Scientist: The target is UPF0122 protein GXY10_01410, from Bacillota.

Target sequence: MNKLDKLEISLLNDYYGSLLTVYQADLIRLYYDDDLSLSEIADIKNITRQAALDVINRGTLKLKEFESKLHLAVKSQSIRKEIQVLMASCDIETSKKLENILRIVDEL

Starting binder: MRRRRPSPSTILLLKRALLDRILDLLESAAGSGDGSHELSELIIYLEEYRDYIDRKVEELEKEEA

Co-folded model of the target and the binder:
């Protein structure tokens, strides 16, 4: 598992994790955000490693399915990038307005 | 009763509301006479994203019915 895969799933969980069960979203966070091993997750949740893996895989598949249909992560990241570029080239008054707007975009 | 997870269409409607708020703020910035070409292009992109969300909400509501 490489760093890019972890960042992608972590990002998808930010956008779509509320559409998963709380349990699925929690295990995905432990694995992909907190970087816990399957053994550590299994111990914490008092389940087998295979059960933890099954929950994570099902949740991850759902996250990818949501993104393939809705594209919220890619579109929101595009907006974020565009605002960041504008902030670097605008006057201070406009940059302050864009900074406030960026906080709202991060809620998307 | 445990809180029920929202439907996909509900999530999109929440994103739409945030997008409207973003557009209002950007349009206010552009309308103050500080409008740049880049700011206007961002507004157009966000309006297109809002239209996209509206289409997806319609599609999802048919599936959720």
């Amino acid at each position: 598992m490489n760093k890019l895969d972890k960042l992608e799933i972590s990002l998808l969980n930010d956008y779509y994790g509320s559409l998963l069960t709380v349990y699925q979203a929690d295990l995905i966070r432990l694995y992909y955000d907190d970087d816990l091993s399957l053994s550590e997750i299994a111990d914490i949740k008092n389940i087998t490693r295979q059960a933890a893996l099954d929950v994570i895989n099902r949740g991850t598949l759902k996250l990818k399915e949501f993104e393939s249909k809705l594209h919220l992560a890619v579109k929101s990241q595009s907006i974020r990038k565009e605002i960041q570029v504008l902030m670097a080239s605008c006057d201070i008054e406009t940059s302050k307005k864009l900074e406030n707007i960026l906080r709202i975009v991060d809620e998307l | 009763m445990r809180r029920r997870r929202p439907s996909p269409s509900t999530i999109l409607l929440l994103k739409r509301a945030l997008l409207d708020r973003i557009l209002d703020l950007l349009e206010s910035a552009a309308g103050s006479g500080d409008g740049s070409h880049e700011l206007s292009e961002l507004i157009i992109y966000l309006e297109e994203y809002r239209d996209y969300i509206d289409r997806k909400v319609e599609e999802l509501e048919k599936e959720e019915a």

All structures and outcomes here are computed predictions, not measurements.

The first mutant changes tyrosine 52 to histidine, in the binder's second helix. What happens?

Colleague: Predicted binding is reduced. Neither version settles reliably on the target, so contacts cannot explain the cost of this smaller, more polar ring. The starting sequence remains the working design.

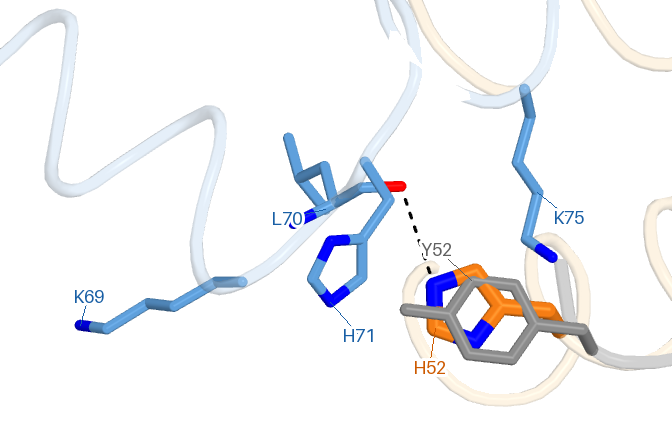
Tyrosine 52 to histidine near target Lys69, Leu70, His71 and Lys75, with the old side chain gray, the new one orange and target residues blue. Only one of the repeated predictions is pictured each time, with dashes for its possible hydrogen bonds; the text follows the consensus of the predictions, so the two can differ.

Scientist: What about proline 6 to lysine, in the binder's opening loop?

Colleague: Predicted binding is essentially unchanged. The proline version has no dependable placement, while Lys6 forms a hydrogen bond with target Ser18. That bond joins the two backbones and does not use lysine's charge. Pro6 stays.

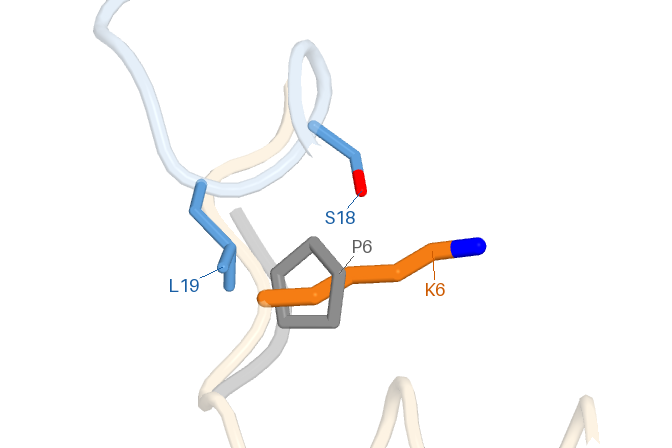
Proline 6 to lysine, with target Ser18 and Leu19.

Scientist: And leucine 25 to phenylalanine, in the first helix?

Colleague: Predicted affinity is lower, so Leu25 stays. The binder's position is uncertain both before and after, leaving no contacts to show why the bulkier ring fares worse.

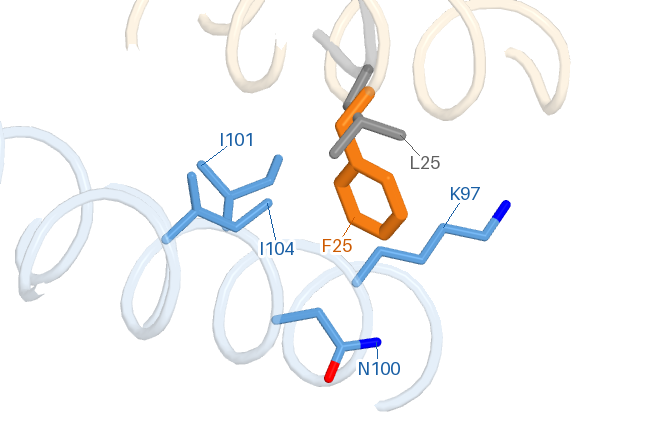
Leucine 25 to phenylalanine, with target Lys97, Asn100, Ile101 and Ile104.

Scientist: How does lysine 56 to histidine do, in the second helix?

Colleague: The modelled interface improves. The binder now takes up a defined position, with His56 resting against target Leu70. A compact, mostly uncharged ring may suit that hydrophobic neighbor better than lysine does. This mutant becomes the working design.

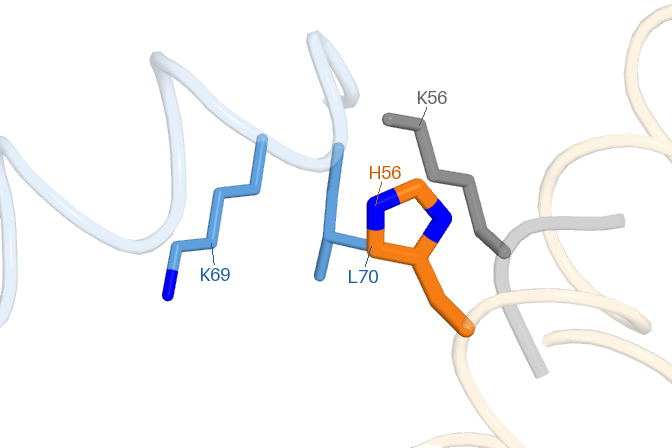
Lysine 56 to histidine, with target Lys69 and Leu70.

Scientist: Next is proline 8 to methionine, at the start of the first helix.

Colleague: Predicted binding is weaker. Pro8 only grazes target Leu19, yet with methionine the binder's placement becomes uncertain. Proline's rigidity may help shape the start of the helix, and it is retained.

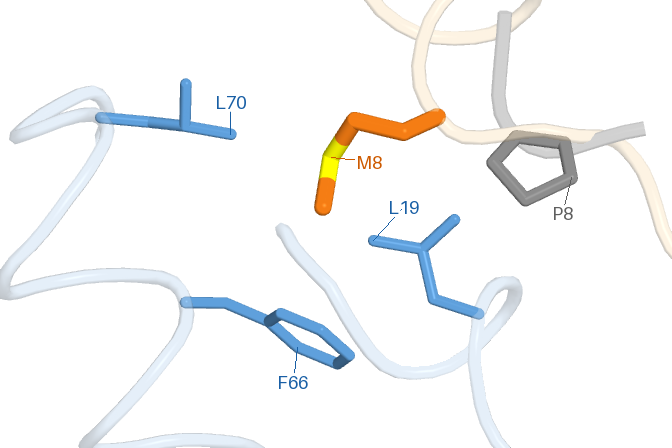
Proline 8 to methionine, with target Leu19, Phe66 and Leu70.

Scientist: What does arginine 21 to glutamate do, midway along that helix?

Colleague: It is predicted to destabilize the complex. Arg21 lies against target Ile104, whereas the glutamate mutant has no reliable docking position. Shortening the side chain and reversing its charge could both matter. Arg21 stays.

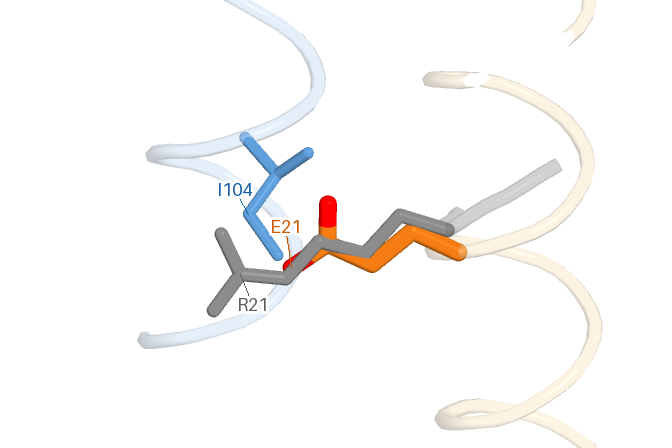
Arginine 21 to glutamate, with target Ile104.

Scientist: And lysine 15 to serine, also in the first helix?

Colleague: Predicted affinity is lower. Lys15 leans on target Leu72, and with serine the binding arrangement is no longer well defined. Serine probably lacks the reach of lysine's long, flexible chain, so lysine is kept.

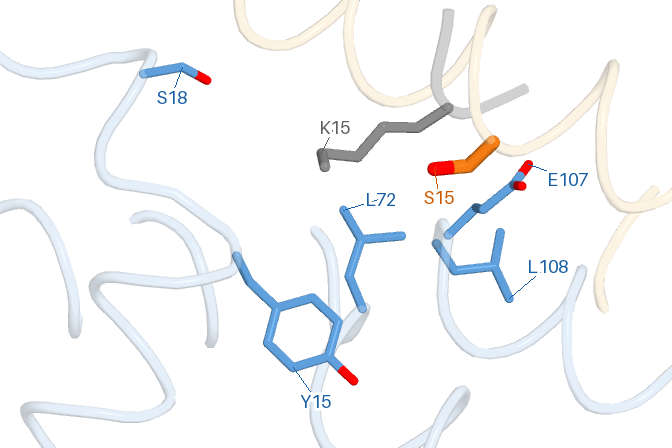
Lysine 15 to serine, with target Tyr15, Leu72, Glu107 and Leu108.

Scientist: In the second helix, what about leucine 46 to valine?

Colleague: Predicted binding is much stronger. Both residues contact target Ile79, but elsewhere binder Tyr45 gains contact with target Ser78, while binder Tyr52 leaves target Lys69. The shorter hydrophobic side chain may let the helix seat more comfortably, though these shifts hardly explain so large a gain. Val46 joins His56 in the working design.

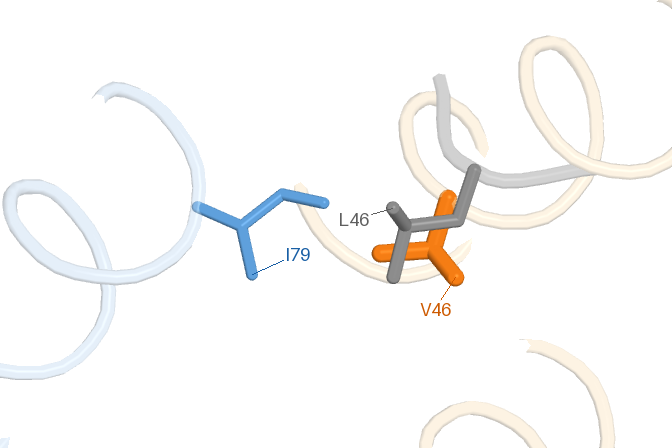
Leucine 46 to valine, with target Ile79.

Scientist: What comes of serine 32 to threonine, at the end of the first helix?

Colleague: The modelled interface is about as good as before. Ser32 has no lasting target contact, and threonine, with its extra methyl group, merely brushes target Thr94 and Lys97. The substitution is not adopted.

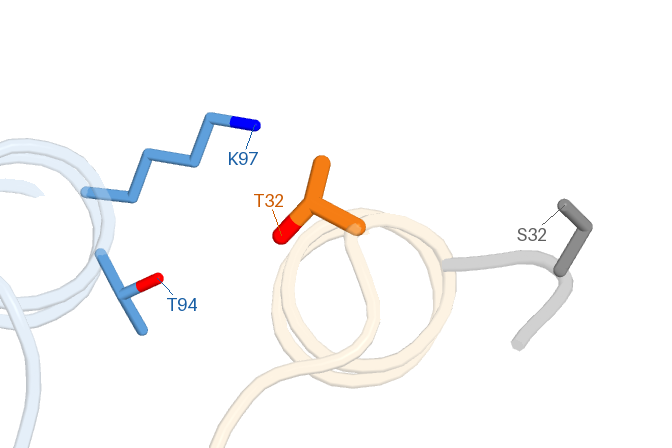
Serine 32 to threonine, with the old binder laid onto the new pose beside target Thr94 and Lys97.

Scientist: And serine 7 to alanine, in the opening loop?

Colleague: Predicted binding is practically unchanged. Neither residue engages the target consistently, so removing the hydroxyl costs no interface contact. Ser7 stays.

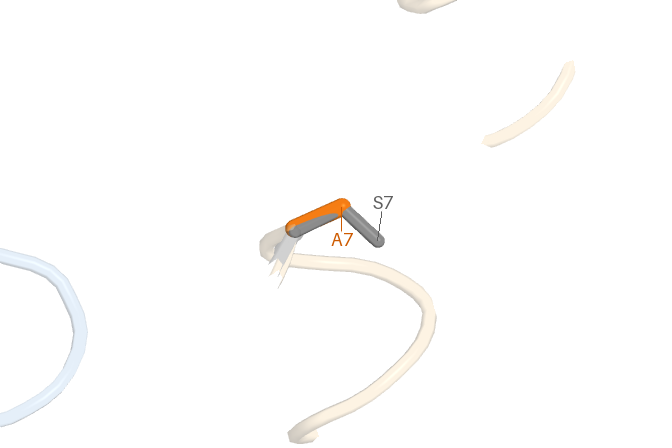
Serine 7 to alanine, with no target residue close enough to be drawn.

Scientist: How about isoleucine 11 to valine, in the first helix?

Colleague: Predicted affinity is about the same. Both branched hydrophobic residues sit against target Leu19, so isoleucine's extra carbon appears to add little. The working design keeps Ile11.

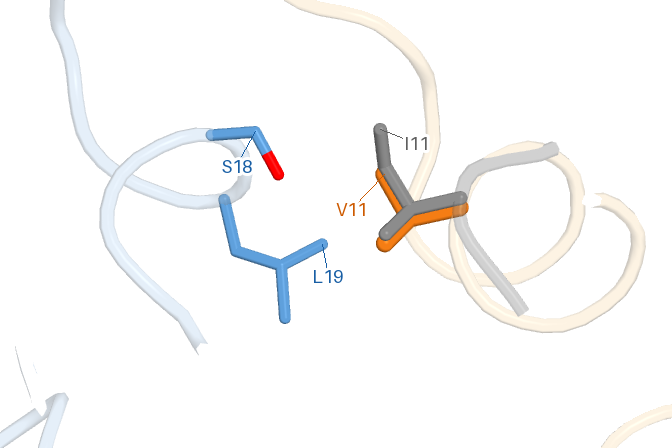
Isoleucine 11 to valine, with target Ser18 and Leu19.

Scientist: What happens with lysine 15 to tyrosine?

Colleague: The modelled interface deteriorates sharply. In the working design, Lys15 contacts target Leu72 and Leu108 and hydrogen bonds to the Leu108 backbone. Tyrosine still touches both leucines but bonds to target Ser76 instead. The binder's opening loop gains contacts with target Ser18, Leu20 and Thr21, yet binder Leu18 loses target Glu107, and binder Leu19 and Ile22 lose Leu108. Taken with the serine result, this suggests that a long, flexible, positive side chain helps hold the end of the target chain. Lys15 stays.

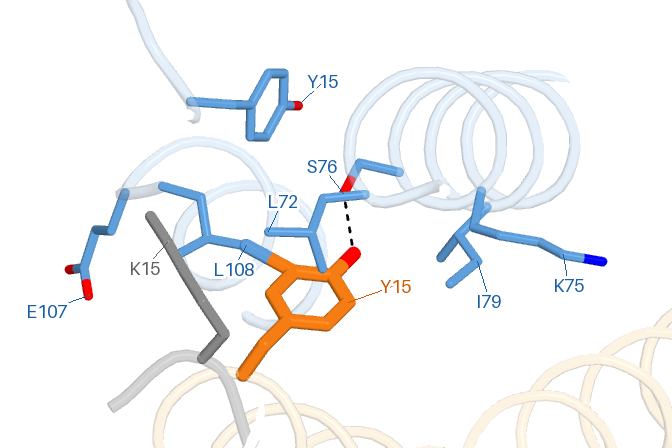
Lysine 15 to tyrosine, with target Leu72, Ser76, Glu107 and Leu108.

Scientist: This mutant combines first-helix substitutions: leucine 12 to tyrosine, arginine 21 to valine, leucine 26 to tyrosine and alanine 29 to glutamine. How does it fare?

Colleague: Predicted binding is greatly reduced. Beforehand, binder Leu12 meets target Leu70, Arg21 meets Ile104, Leu26 meets Ile101 and Ala29 meets Lys97. Afterwards the binder has no trustworthy placement. Larger residues may crowd this face while valine gives up arginine's reach and charge, but no one substitution can be blamed. None is kept.

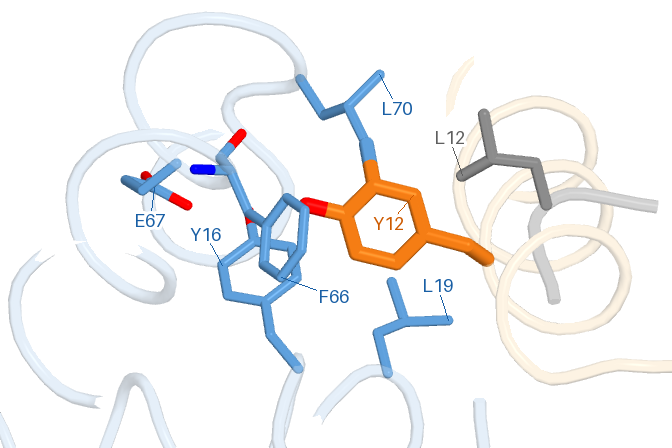
Leucine 12 to tyrosine, with target Tyr16, Leu19, Phe66 and Leu70.

Scientist: And arginine 21 to tyrosine, on its own?

Colleague: Predicted affinity is far lower. Tyrosine preserves the contact with target Ile104, but binder Lys15 loses target Leu108 and binder Ile22 loses target Ile101. Touching Ile104 seems insufficient. Like glutamate, tyrosine lacks arginine's positive charge and long, flexible chain, which may help seat the helix. Arg21 remains.

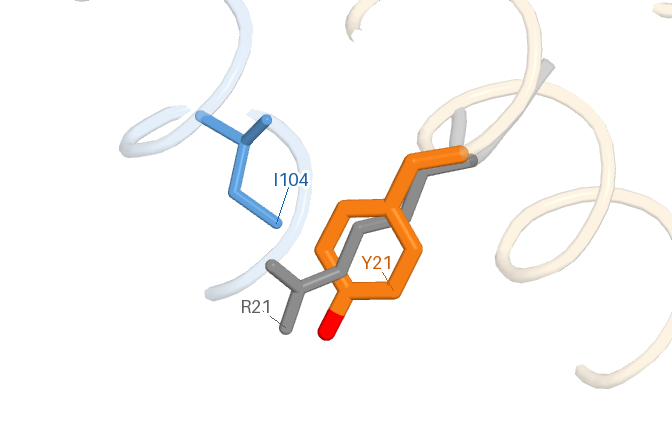
Arginine 21 to tyrosine, with target Ile104.

Scientist: What about arginine 21 to methionine, leucine 26 to methionine and alanine 29 to glutamine, together with isoleucine 53 to leucine in the second helix?

Colleague: Predicted binding is much weaker. Met21 and Met26 keep their respective contacts with target Ile104 and Ile101. Gln29 trades target Lys97 for Thr94, to which it hydrogen bonds, and position 53 still only skims target Leu70. Binder Leu18 gains target Ile104, but binder Ile22 loses target Leu108 and binder His56 loses Leu70. Removing arginine again accompanies a decline, although the substitutions cannot be separated. The working design stands.

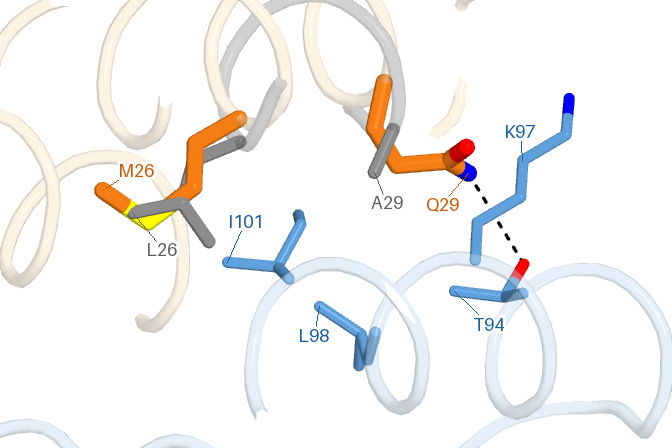
Alanine 29 to glutamine and leucine 26 to methionine, with target Thr94, Lys97, Leu98 and Ile101.

Scientist: Now take isoleucine 11 to phenylalanine and leucine 25 to glycine in the first helix, aspartate 34 to valine in the connecting loop, and glutamate 64 to leucine at the end of the second helix. What is the result?

Colleague: The combination is predicted to stabilize the complex. Where Ile11 met only target Leu19, Phe11 also reaches Tyr16, Leu70 and Leu72. Glu64 had no persistent partner, but Leu64 nestles against target Leu19 and Phe66. Gly25 keeps just a trace of leucine's contact with target Ile101, and Val34 lightly touches target Thr94, where aspartate had no stable contact.

Elsewhere, binder Arg21 forms a salt bridge with target Glu107, binder Pro6 meets target Ser18, and binder Ile53 settles onto target Leu70. In exchange, binder Tyr45 and Tyr49 lose hydrogen bonds to target Lys75 and the Leu72 backbone, respectively, and binder Tyr52 leaves Leu70. Fuller coverage of the hydrophobic patch plausibly outweighs those losses, but no substitution earns the credit alone. All are carried forward.

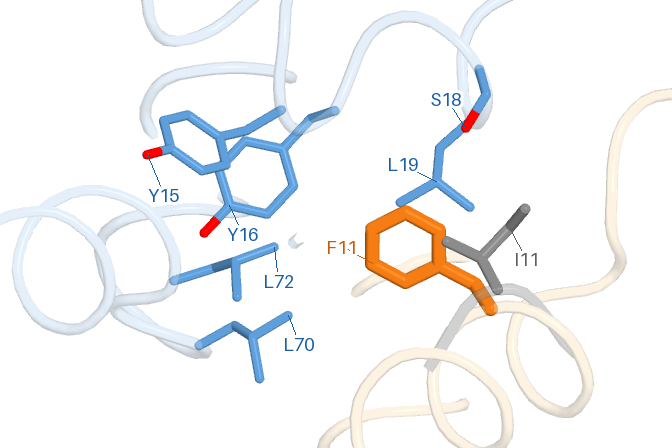
Isoleucine 11 to phenylalanine, with target Tyr16, Leu19, Leu70 and Leu72.

Scientist: Which design is best overall?

Colleague: That last mutant, carrying Phe11, Gly25, Val34, Val46, His56 and Leu64. Its predicted binding is far stronger than the starting design's, and its interface is modelled with confidence.

Final binder: MRRRRPSPSTFLLLKRALLDRILDGLESAAGSGVGSHELSELIIYVEEYRDYIDRHVEELEKELA

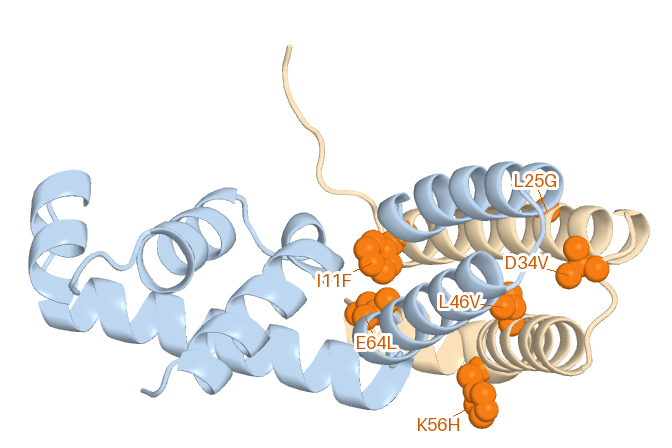
The whole final complex, with the target pale blue, the binder pale orange and side chains that differ from the start as orange spheres.

Scientist: So what does this target want from a binder?

Colleague: The predictions favor broad hydrophobic coverage from both helices. Binder Phe11, Leu12, Ile53, Leu60 and Leu64 cover the patch formed by target Tyr16, Leu19, Phe66, Leu70 and Leu72. Binder Leu18, Leu19, Ile22 and Leu26 line the target's end segment, from Ile101 to Leu108. Binder Leu39, Leu42 and Val46 follow the target helix bearing Ile79, Ile83 and Leu86, with valine much preferred to leucine at 46. Histidine is favored over lysine at 56, although it makes no clear contact in the final complex.

They also favor long, positive side chains at binder positions 15 and 21, with lysine bonding to the target's Leu108 backbone and arginine pairing with its Glu107. Binder Tyr45, Tyr49 and Tyr52 lie along target Lys69 to Ile79, the latter two hydrogen bonding to its backbone, as binder Arg5 does at target Leu19 and Leu20.

The predictions argue against shortening Lys15 or Arg21 or making either aromatic, and against methionine at 8. With less structural evidence, they also disfavor phenylalanine at 25 and histidine at 52. Small changes at the fringe, such as binder positions 7 and 32, are expected to offer little.